Q: What are the target and the starting binder?

A: The target is the molybdopterin synthase sulfur carrier subunit from Chloroflexota: MPTLFIPIEMRKLTNGAKSIEVAGITLRDAVSELNGLFPGIQDEIFSGTRIRPGLAAVIDGEQTVEGPRAKLKINSEVHFLKPISGGC

The binder is a nanobody, numbered sequentially rather than by an antibody scheme: QVQLVETGGGSVQAGDSLTLSCAASERSIDIAAMGWYRQVPGKEREPVAALDVDKGESNYADSVEGRFTISRDNAKNTMYLRMSSLKPEDTAVYYCAAAIHRKAHHYAMYWGQGTQVTVSS

Backbone model:
């Protein structure tokens, strides 16, 4: 099962969880699946069909360019980070 | 390994009520949240209702709010979805899911195998 690592600022939405294993095979499916039990988390990660501006999804150490359609391997680790570049 | 088992699905007429049950296979598991999803053929699985076990808060999809009620029997690790005023558009396979504590601050999601609900007009 892919693992989503929850950034500290979103952990109140997941009852303090630092990581959650999910069944989804794309980033969109994984986040949608999580949002069904922890409402609000999807809007923190996605804006429409894209990753929210100012947030990066890093899959197995590589920032995705495919956004929510990015495929996940069964042992994938996904991190959500705010990019440092740009000063904000 | 934790297994979730749905029961209570079936065929009913529009306007009827139906209650789904979801039981966990093990009594002493630490559940953080539980919920129901449904899938209509040709569409993606969508959330229906969720219960945050720690906060005791319920959330519902707009399409079912006011008609469906999620509840939990804490002693049995059993979740229920009471569906009232059923409509043909509620016809779907209903899945229960749970976020279960595996180790410190780490949860895993588990899914049931699904139960069919069919609502005829």
């Amino acid at each position: 099962m892919p693992t989503l690592f929850i950034p500290i600022e979103m952990r109140k939405l997941t009852n303090g969880a630092k990581s959650i294993e999910v069944a989804g095979i794309t980033l969109r499916d994984a986040v949608s699946e999580l949002n069904g039990l922890f409402p609000g988390i999807q809007d923190e990660i996605f804006s429409g069909t894209r990753i929210r501006p100012g947030l990066a999804a890093v899959i197995d150490g590589e920032q995705t360019v495919e956004g929510p359609r990015a495929k996940l391997k069964i042992n994938s680790e996904v991190h959500f980070l705010k990019p440092i570049s740009g000063g904000c | 390994q934790v297994q979730l088992v749905e029961t209570g699905g079936g065929s009913v007429q529009a306007g009827d009520s139906l209650t789904l049950s979801c039981a966990a296979s093990e009594r002493s598991i630490d559940i953080a949240a539980m919920g129901w999803y449904r899938q209509v053929p040709g569409k993606e699985r969508e959330p229906v209702a969720a219960l945050d076990v720690d906060k005791g808060e319920s959330n519902y999809a707009d399409s079912v709010e006011g008609r469906f009620t999620i509840s939990r029997d804490n002693a049995k690790n059993t979740m229920y979805l009471r569906m009232s005023s059923l409509k043909p558009e509620d016809t779907a396979v209903y899945y229960c899911a749970a976020a279960i504590h595996r180790k410190a601050h780490h949860y895993a999601m588990y899914w049931g195998q699904g139960t069919q609900v069919t609502v005829s007009s």

Q: Where do they meet?

A: The binder's CDR3 pairs backbone to backbone with the target strand running from Ser19 to Glu21. CDR1, CDR2 and framework residues cover the target's Leu37 and Phe38, and CDR2 also reaches its loop residue Asn15. All structures and outcomes here are model predictions, untested by experiment.

Q: The binder's Ala97, in CDR3, only grazes the target's Leu37. Does A97I improve binding, or is it a liability?

A: Neither; it is predicted to be neutral. Isoleucine rests against the target's Glu33 and Leu37, but the binder's Tyr37 loses its contacts with Leu37 and bonds elsewhere on the target backbone. The gains and losses may cancel, and the starting design remains the current lead.

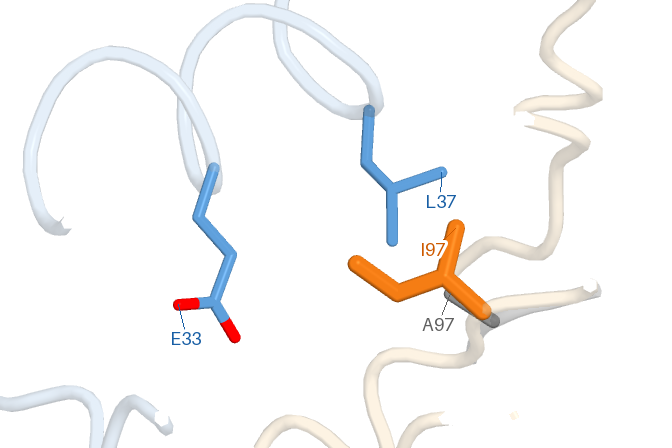
A97I beside the target's Glu33 and Leu37, with the old side chain gray, the new one orange and target residues blue. In every panel, a dashed line is a polar contact in that particular model; the text counts only contacts that most of the models share.

Q: How would you describe the impact of A97Y, at that same lightly touching alanine?

A: Strongly negative, most likely. The variant has no reliable predicted placement on the target. A space that accepts isoleucine is probably too tight for a rigid aromatic ring.

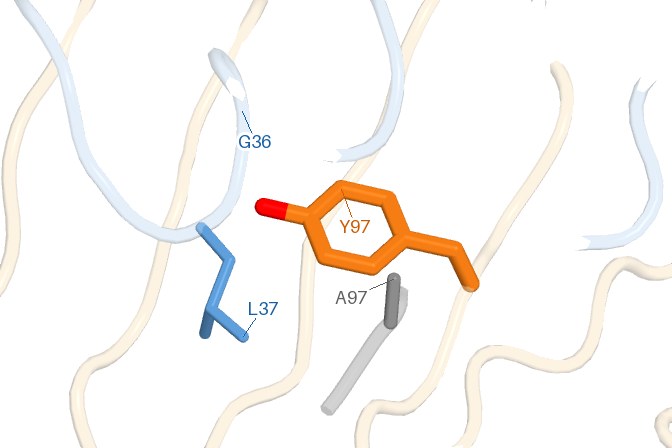
A97Y with the target's Gly36 and Leu37.

Q: Gly35 in the binder's CDR1 also brushes the target's Leu37. Does G35R retain, exceed or fall short of the current lead's binding?

A: It is predicted to fall far short, with no dependable binding arrangement. A long, charged side chain is probably hard to fit beside a hydrophobic patch.

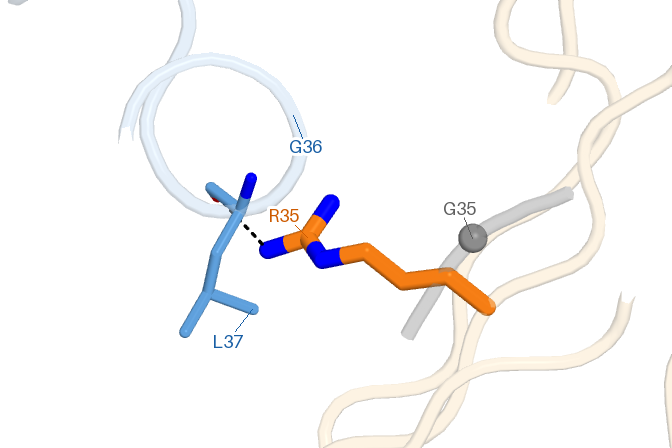
G35R with the target's Gly36 and Leu37.

Q: In CDR3, His105 lies against the target's Lys18 and makes backbone bonds to it and Ser19. Tyr107 pairs with the same strand, bonds to the target's Asn15 backbone and touches Ala17, Ile20 and Phe38. If we make H105Y/Y107K, do we lose affinity?

A: Yes, predicted affinity falls sharply, and the binder's position becomes uncertain. Trading a ring for a charge among hydrophobic residues is a plausible cause, but the two mutations cannot be separated.

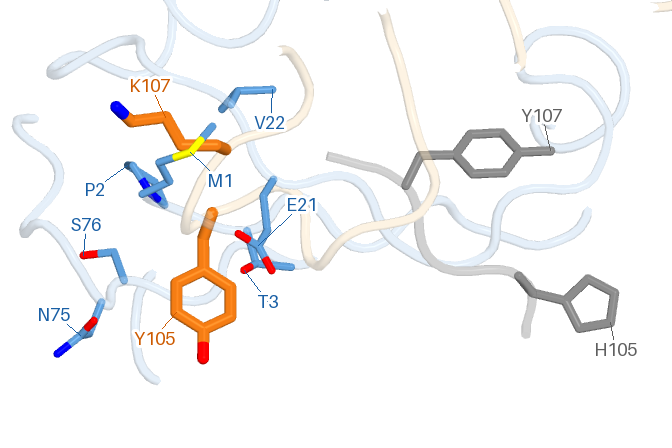
H105Y/Y107K laid onto the earlier design's pose, with target residues including Thr3, Glu21 and Val22.

Q: The binder's Ala108, in CDR3, rests against the target's Glu21. Would A108R likely compromise the hold on the target?

A: Unlikely; the hold is predicted to tighten. Arginine forms a salt bridge with Glu21 and reaches the target's Met1, while the binder's Ala32 gains a backbone bond to the target's Asn15. Opposite charges and longer reach probably explain the gain. This variant becomes the current lead.

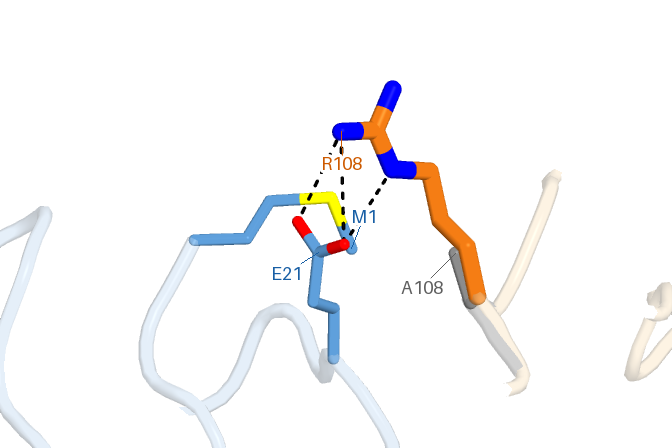
A108R with the target's Met1 and Glu21.

Q: Asp52 in CDR2 hydrogen-bonds to the target's Asn15. Is D52N an improvement or a liability?

A: It improves predicted binding and is carried forward. Asparagine keeps the bond, the binder's Asp54 now engages Asn15 too, and its Lys55 bonds to the target's Lys12 backbone. Removing one of two nearby negative charges may let the loop settle closer.

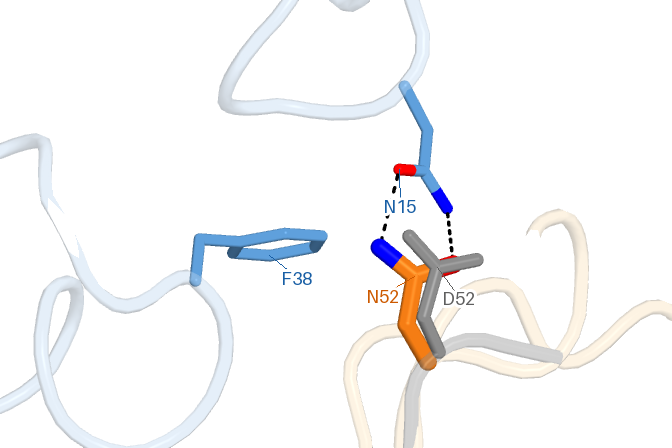
D52N with the target's Asn15 and Phe38.

Q: Met34 in CDR1 skims the target's Leu37. Met109 in CDR3 pairs with the target's Glu21 backbone and touches Val22, Glu33 and Leu37. What impact does M34Y/M109W have?

A: A strongly negative one, most likely. Tryptophan keeps the same partners, tyrosine makes no lasting contact, and the binder loses some contacts with the target's Asn15 and Pro39. The added bulk may distort the binding face, though neither mutation can be singled out.

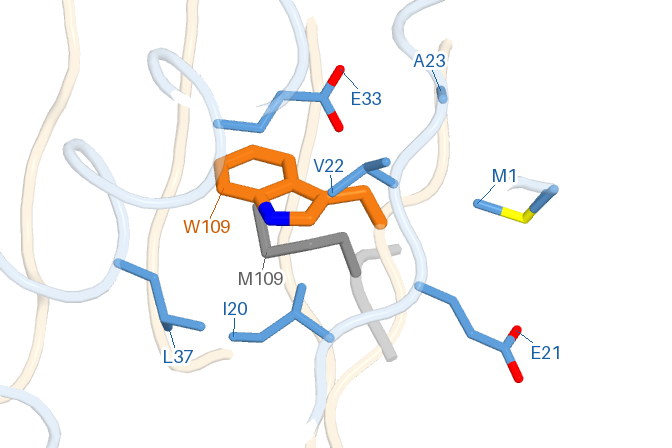
M34Y/M109W, showing position 109 with target residues including Glu21, Val22, Glu33 and Leu37.

Q: The binder's Arg108 lies against the target's Met1 and Glu21. Does R108N retain, exceed or fall short of the current lead's binding?

A: It falls far short in the prediction. Asparagine hydrogen-bonds to Glu21 but misses Met1, and the binder's His106 loses its own bond to Glu21. A short, neutral side chain seems a poor substitute for a long, positive one.

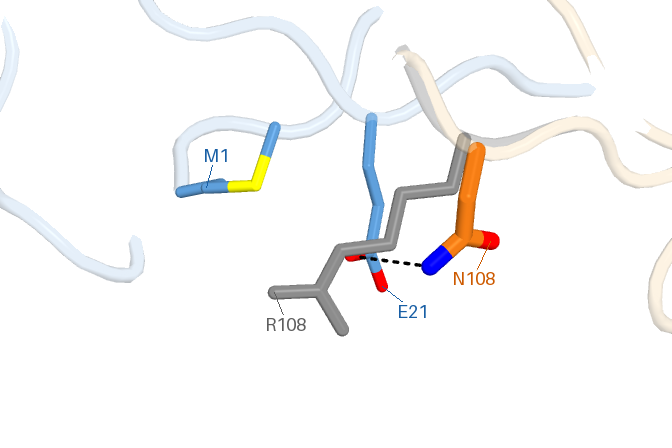
R108N with the target's Met1 and Glu21.

Q: Asp54 in CDR2 touches and hydrogen-bonds to the target's Asn15. Do we lose affinity with D54V?

A: No, predicted affinity is kept, and the current lead stands. Valine still touches Asn15 without the bond. The binder's Tyr107 lets go of Asn15, while its Ala32 and Ala33 gain contact with the target's Phe38 and Leu37, respectively, perhaps compensating.

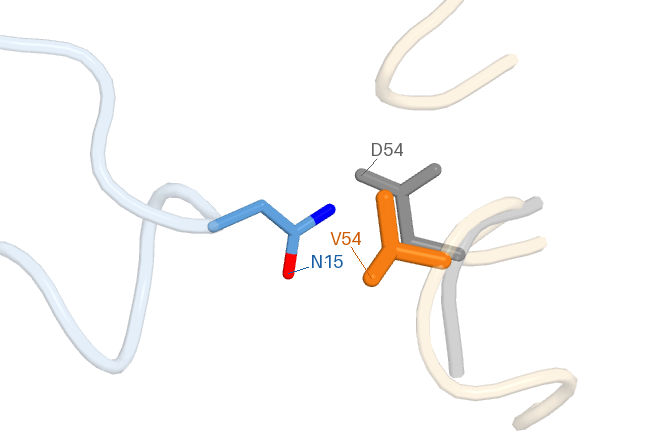
D54V with the target's Asn15.

Q: Ala33 in CDR1 sits against the target's Phe38, and the binder's Arg108 against Met1 and Glu21. Would A33V/R108Y compromise the hold?

A: Yes, severely, according to the prediction. Valine adds contact with the target's Leu37, but tyrosine touches only Glu21, and some contacts with the target's Asn15 disappear. Losing arginine fits the R108N result, although valine's share is unknown.

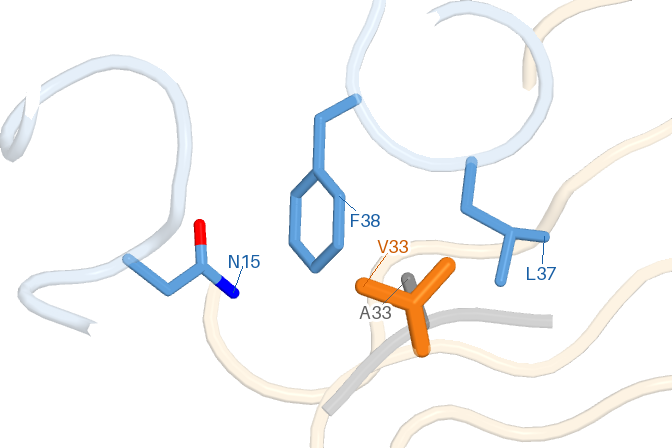
A33V/R108Y, showing position 33 with the target's Asn15, Leu37 and Phe38.

Q: Ala32 in CDR1 bonds to the target's Asn15 through its backbone, and the binder's Asp54 also bonds to Asn15. Does A32N/D54V help or hurt?

A: It improves predicted binding, and both mutations join the current lead. The binder's Asn32 bonds to the target's Asn15 and Thr14 backbone and touches Phe38. Val54 stays against Asn15, although the binder's Tyr107 releases it. Since D54V alone is neutral, the gain probably comes from asparagine's amide finding partners in this target loop.

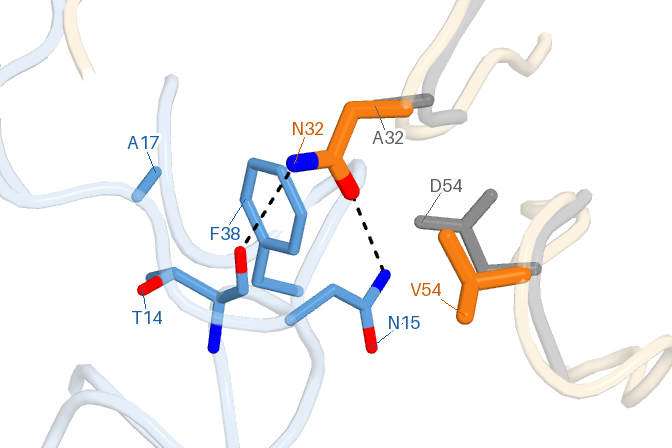
A32N/D54V with the target's Thr14, Asn15, Ala17 and Phe38.

Q: Gly56 in CDR2 has no lasting contact with the target. How would you describe the impact of G56D?

A: Negligible, most likely. Aspartate finds no partner either, so the mutation is not kept.

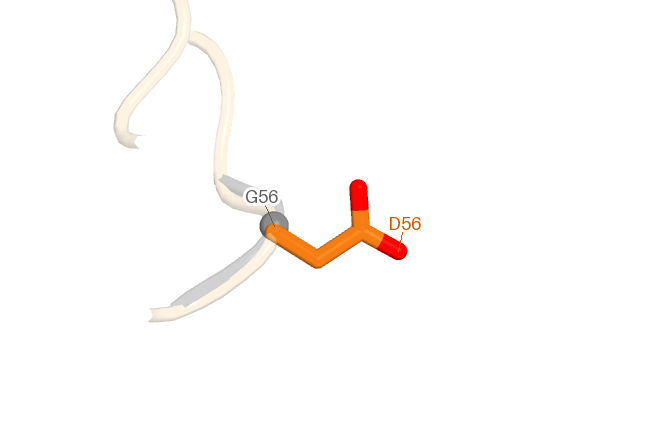
G56D, with no target residue close enough to draw.

Q: Arg102 in CDR3 also stays clear of the target. Does R102I retain, exceed or fall short of the current lead's binding?

A: It is predicted to retain it, leaving the current lead unchanged. Isoleucine stays clear too, which suggests that a positive charge here adds little.

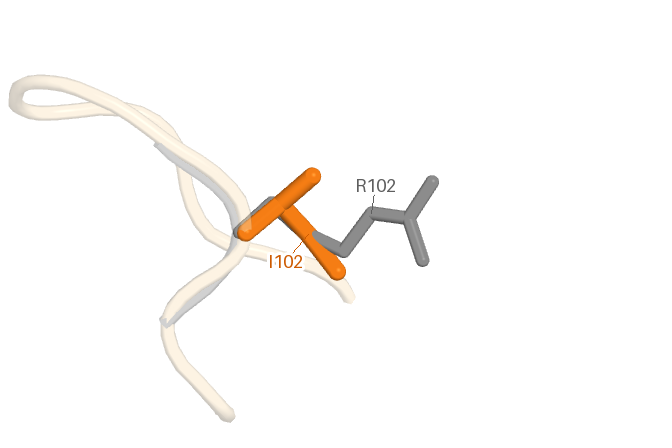
R102I, with no target residue near enough to show.

Q: The binder's Met34 only skims the target's Leu37. If we make M34A, does affinity drop?

A: No, predicted affinity holds, without a gain to carry forward. Alanine makes the same marginal contact, so methionine's length appears unnecessary for the interface.

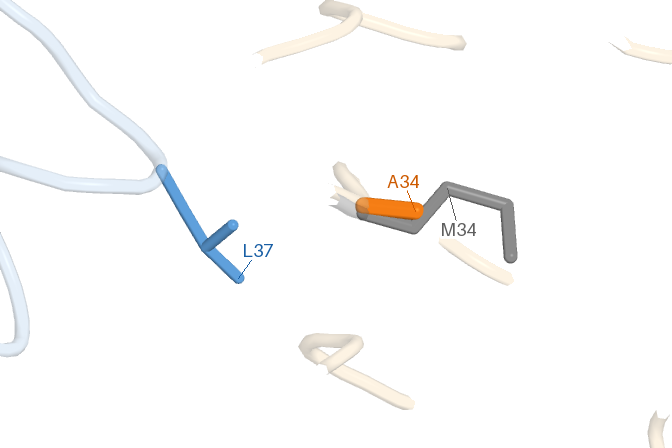
M34A with the target's Leu37.

Q: Ile29 in CDR1 does not consistently touch the target. Would I29L weaken the hold?

A: Unlikely; the predicted hold stays about the same, as does the current lead. Leucine is similar in size and chemistry, and it also remains off the interface.

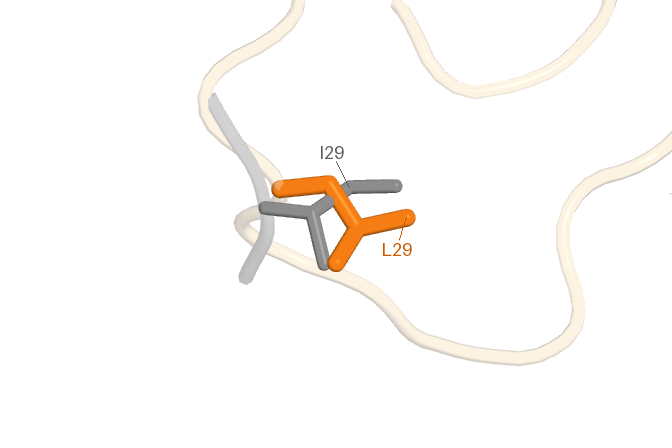
I29L, with no target residue within drawing range.

Q: The binder's Asn32 bonds to the target's Thr14 and Asn15 and touches Phe38, while Asn59 in CDR2 rests on the target's Pro39. Does N32Y/N59L improve binding, or is it a liability?

A: It is a large predicted liability. Tyrosine bonds to the target backbone at Thr14, Asn15 and Ala17 and still touches Phe38, and leucine stays on Pro39. These contacts do not explain the loss, and either mutation could be responsible.

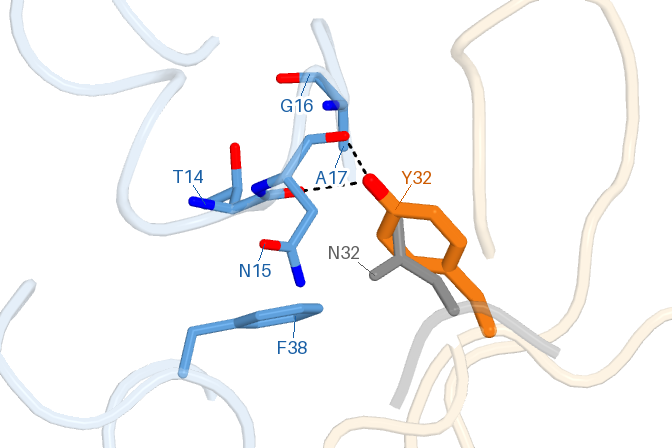
N32Y/N59L, showing position 32 with the target's Thr14, Asn15, Gly16, Ala17 and Phe38.

Q: Asp30 in CDR1 has no regular partner on the target. What is the impact of D30H?

A: Negligible, most likely, and it is not adopted. Histidine gains no partner, so the change in charge probably matters little.

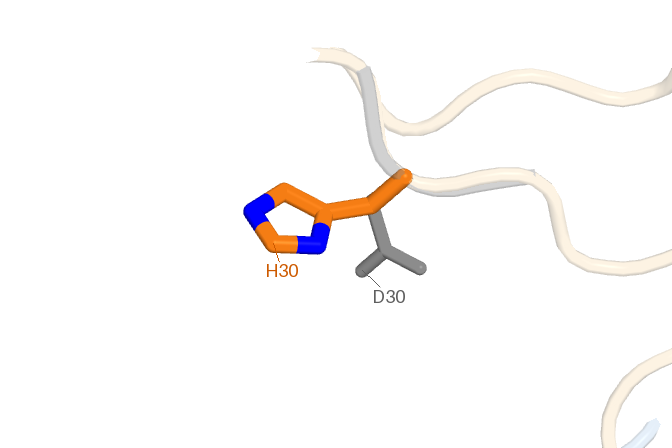
D30H, with no target residue close enough to appear.

Q: The binder's Arg108 touches the target's Met1 and forms a salt bridge with Glu21. Does R108E retain, exceed or fall short of the current lead's binding?

A: It is predicted to fall far short. The binder shifts position, glutamate makes no stable contact, and the binder's Trp111 loses its bond to the target's Glu33. Repulsion from Glu21 is the likely cause.

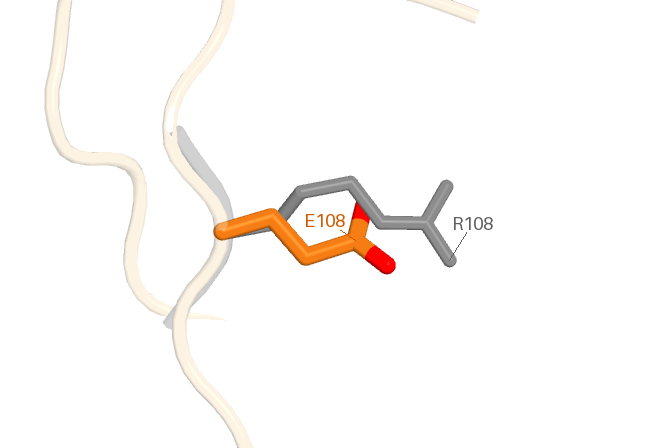
R108E, with the old binder laid onto the new pose and no target residue close enough to draw.

Q: Which design is best overall?

A: The one carrying A32N/D52N/D54V/A108R, which has a confidently modelled interface and is predicted to bind far better than the start: QVQLVETGGGSVQAGDSLTLSCAASERSIDINAMGWYRQVPGKEREPVAALNVVKGESNYADSVEGRFTISRDNAKNTMYLRMSSLKPEDTAVYYCAAAIHRKAHHYRMYWGQGTQVTVSS

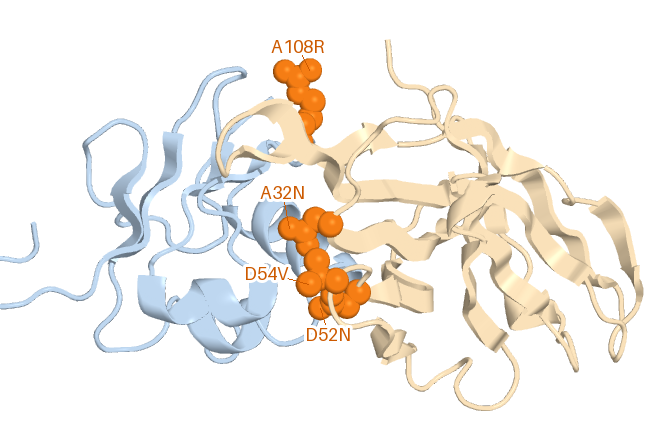
The final complex, with the target pale blue, the binder pale orange and side chains that differ from the start as orange spheres.

Q: What does this target want from a binder?

A: The predictions favor a CDR3 that pairs with the target's strand, with a long, positive side chain at binder position 108 facing Glu21. Around the target's Asn15, they favor neutral amides at binder positions 32 and 52, while 54 accepts aspartate or valine.

The binder's Tyr107 and Met109 cover hydrophobic target residues and look worth keeping, though each is changed only in a pair. Its framework Tyr37, Glu44 and Trp111 add bonds to the target's helical region around Arg28 and Glu33.

The predictions disfavor arginine at binder position 35 and tyrosine at 97, both close to the target's Leu37, and asparagine or glutamate in place of Arg108. The substitutions tried away from the interface, at binder positions 29, 30, 56 and 102, make little predicted difference.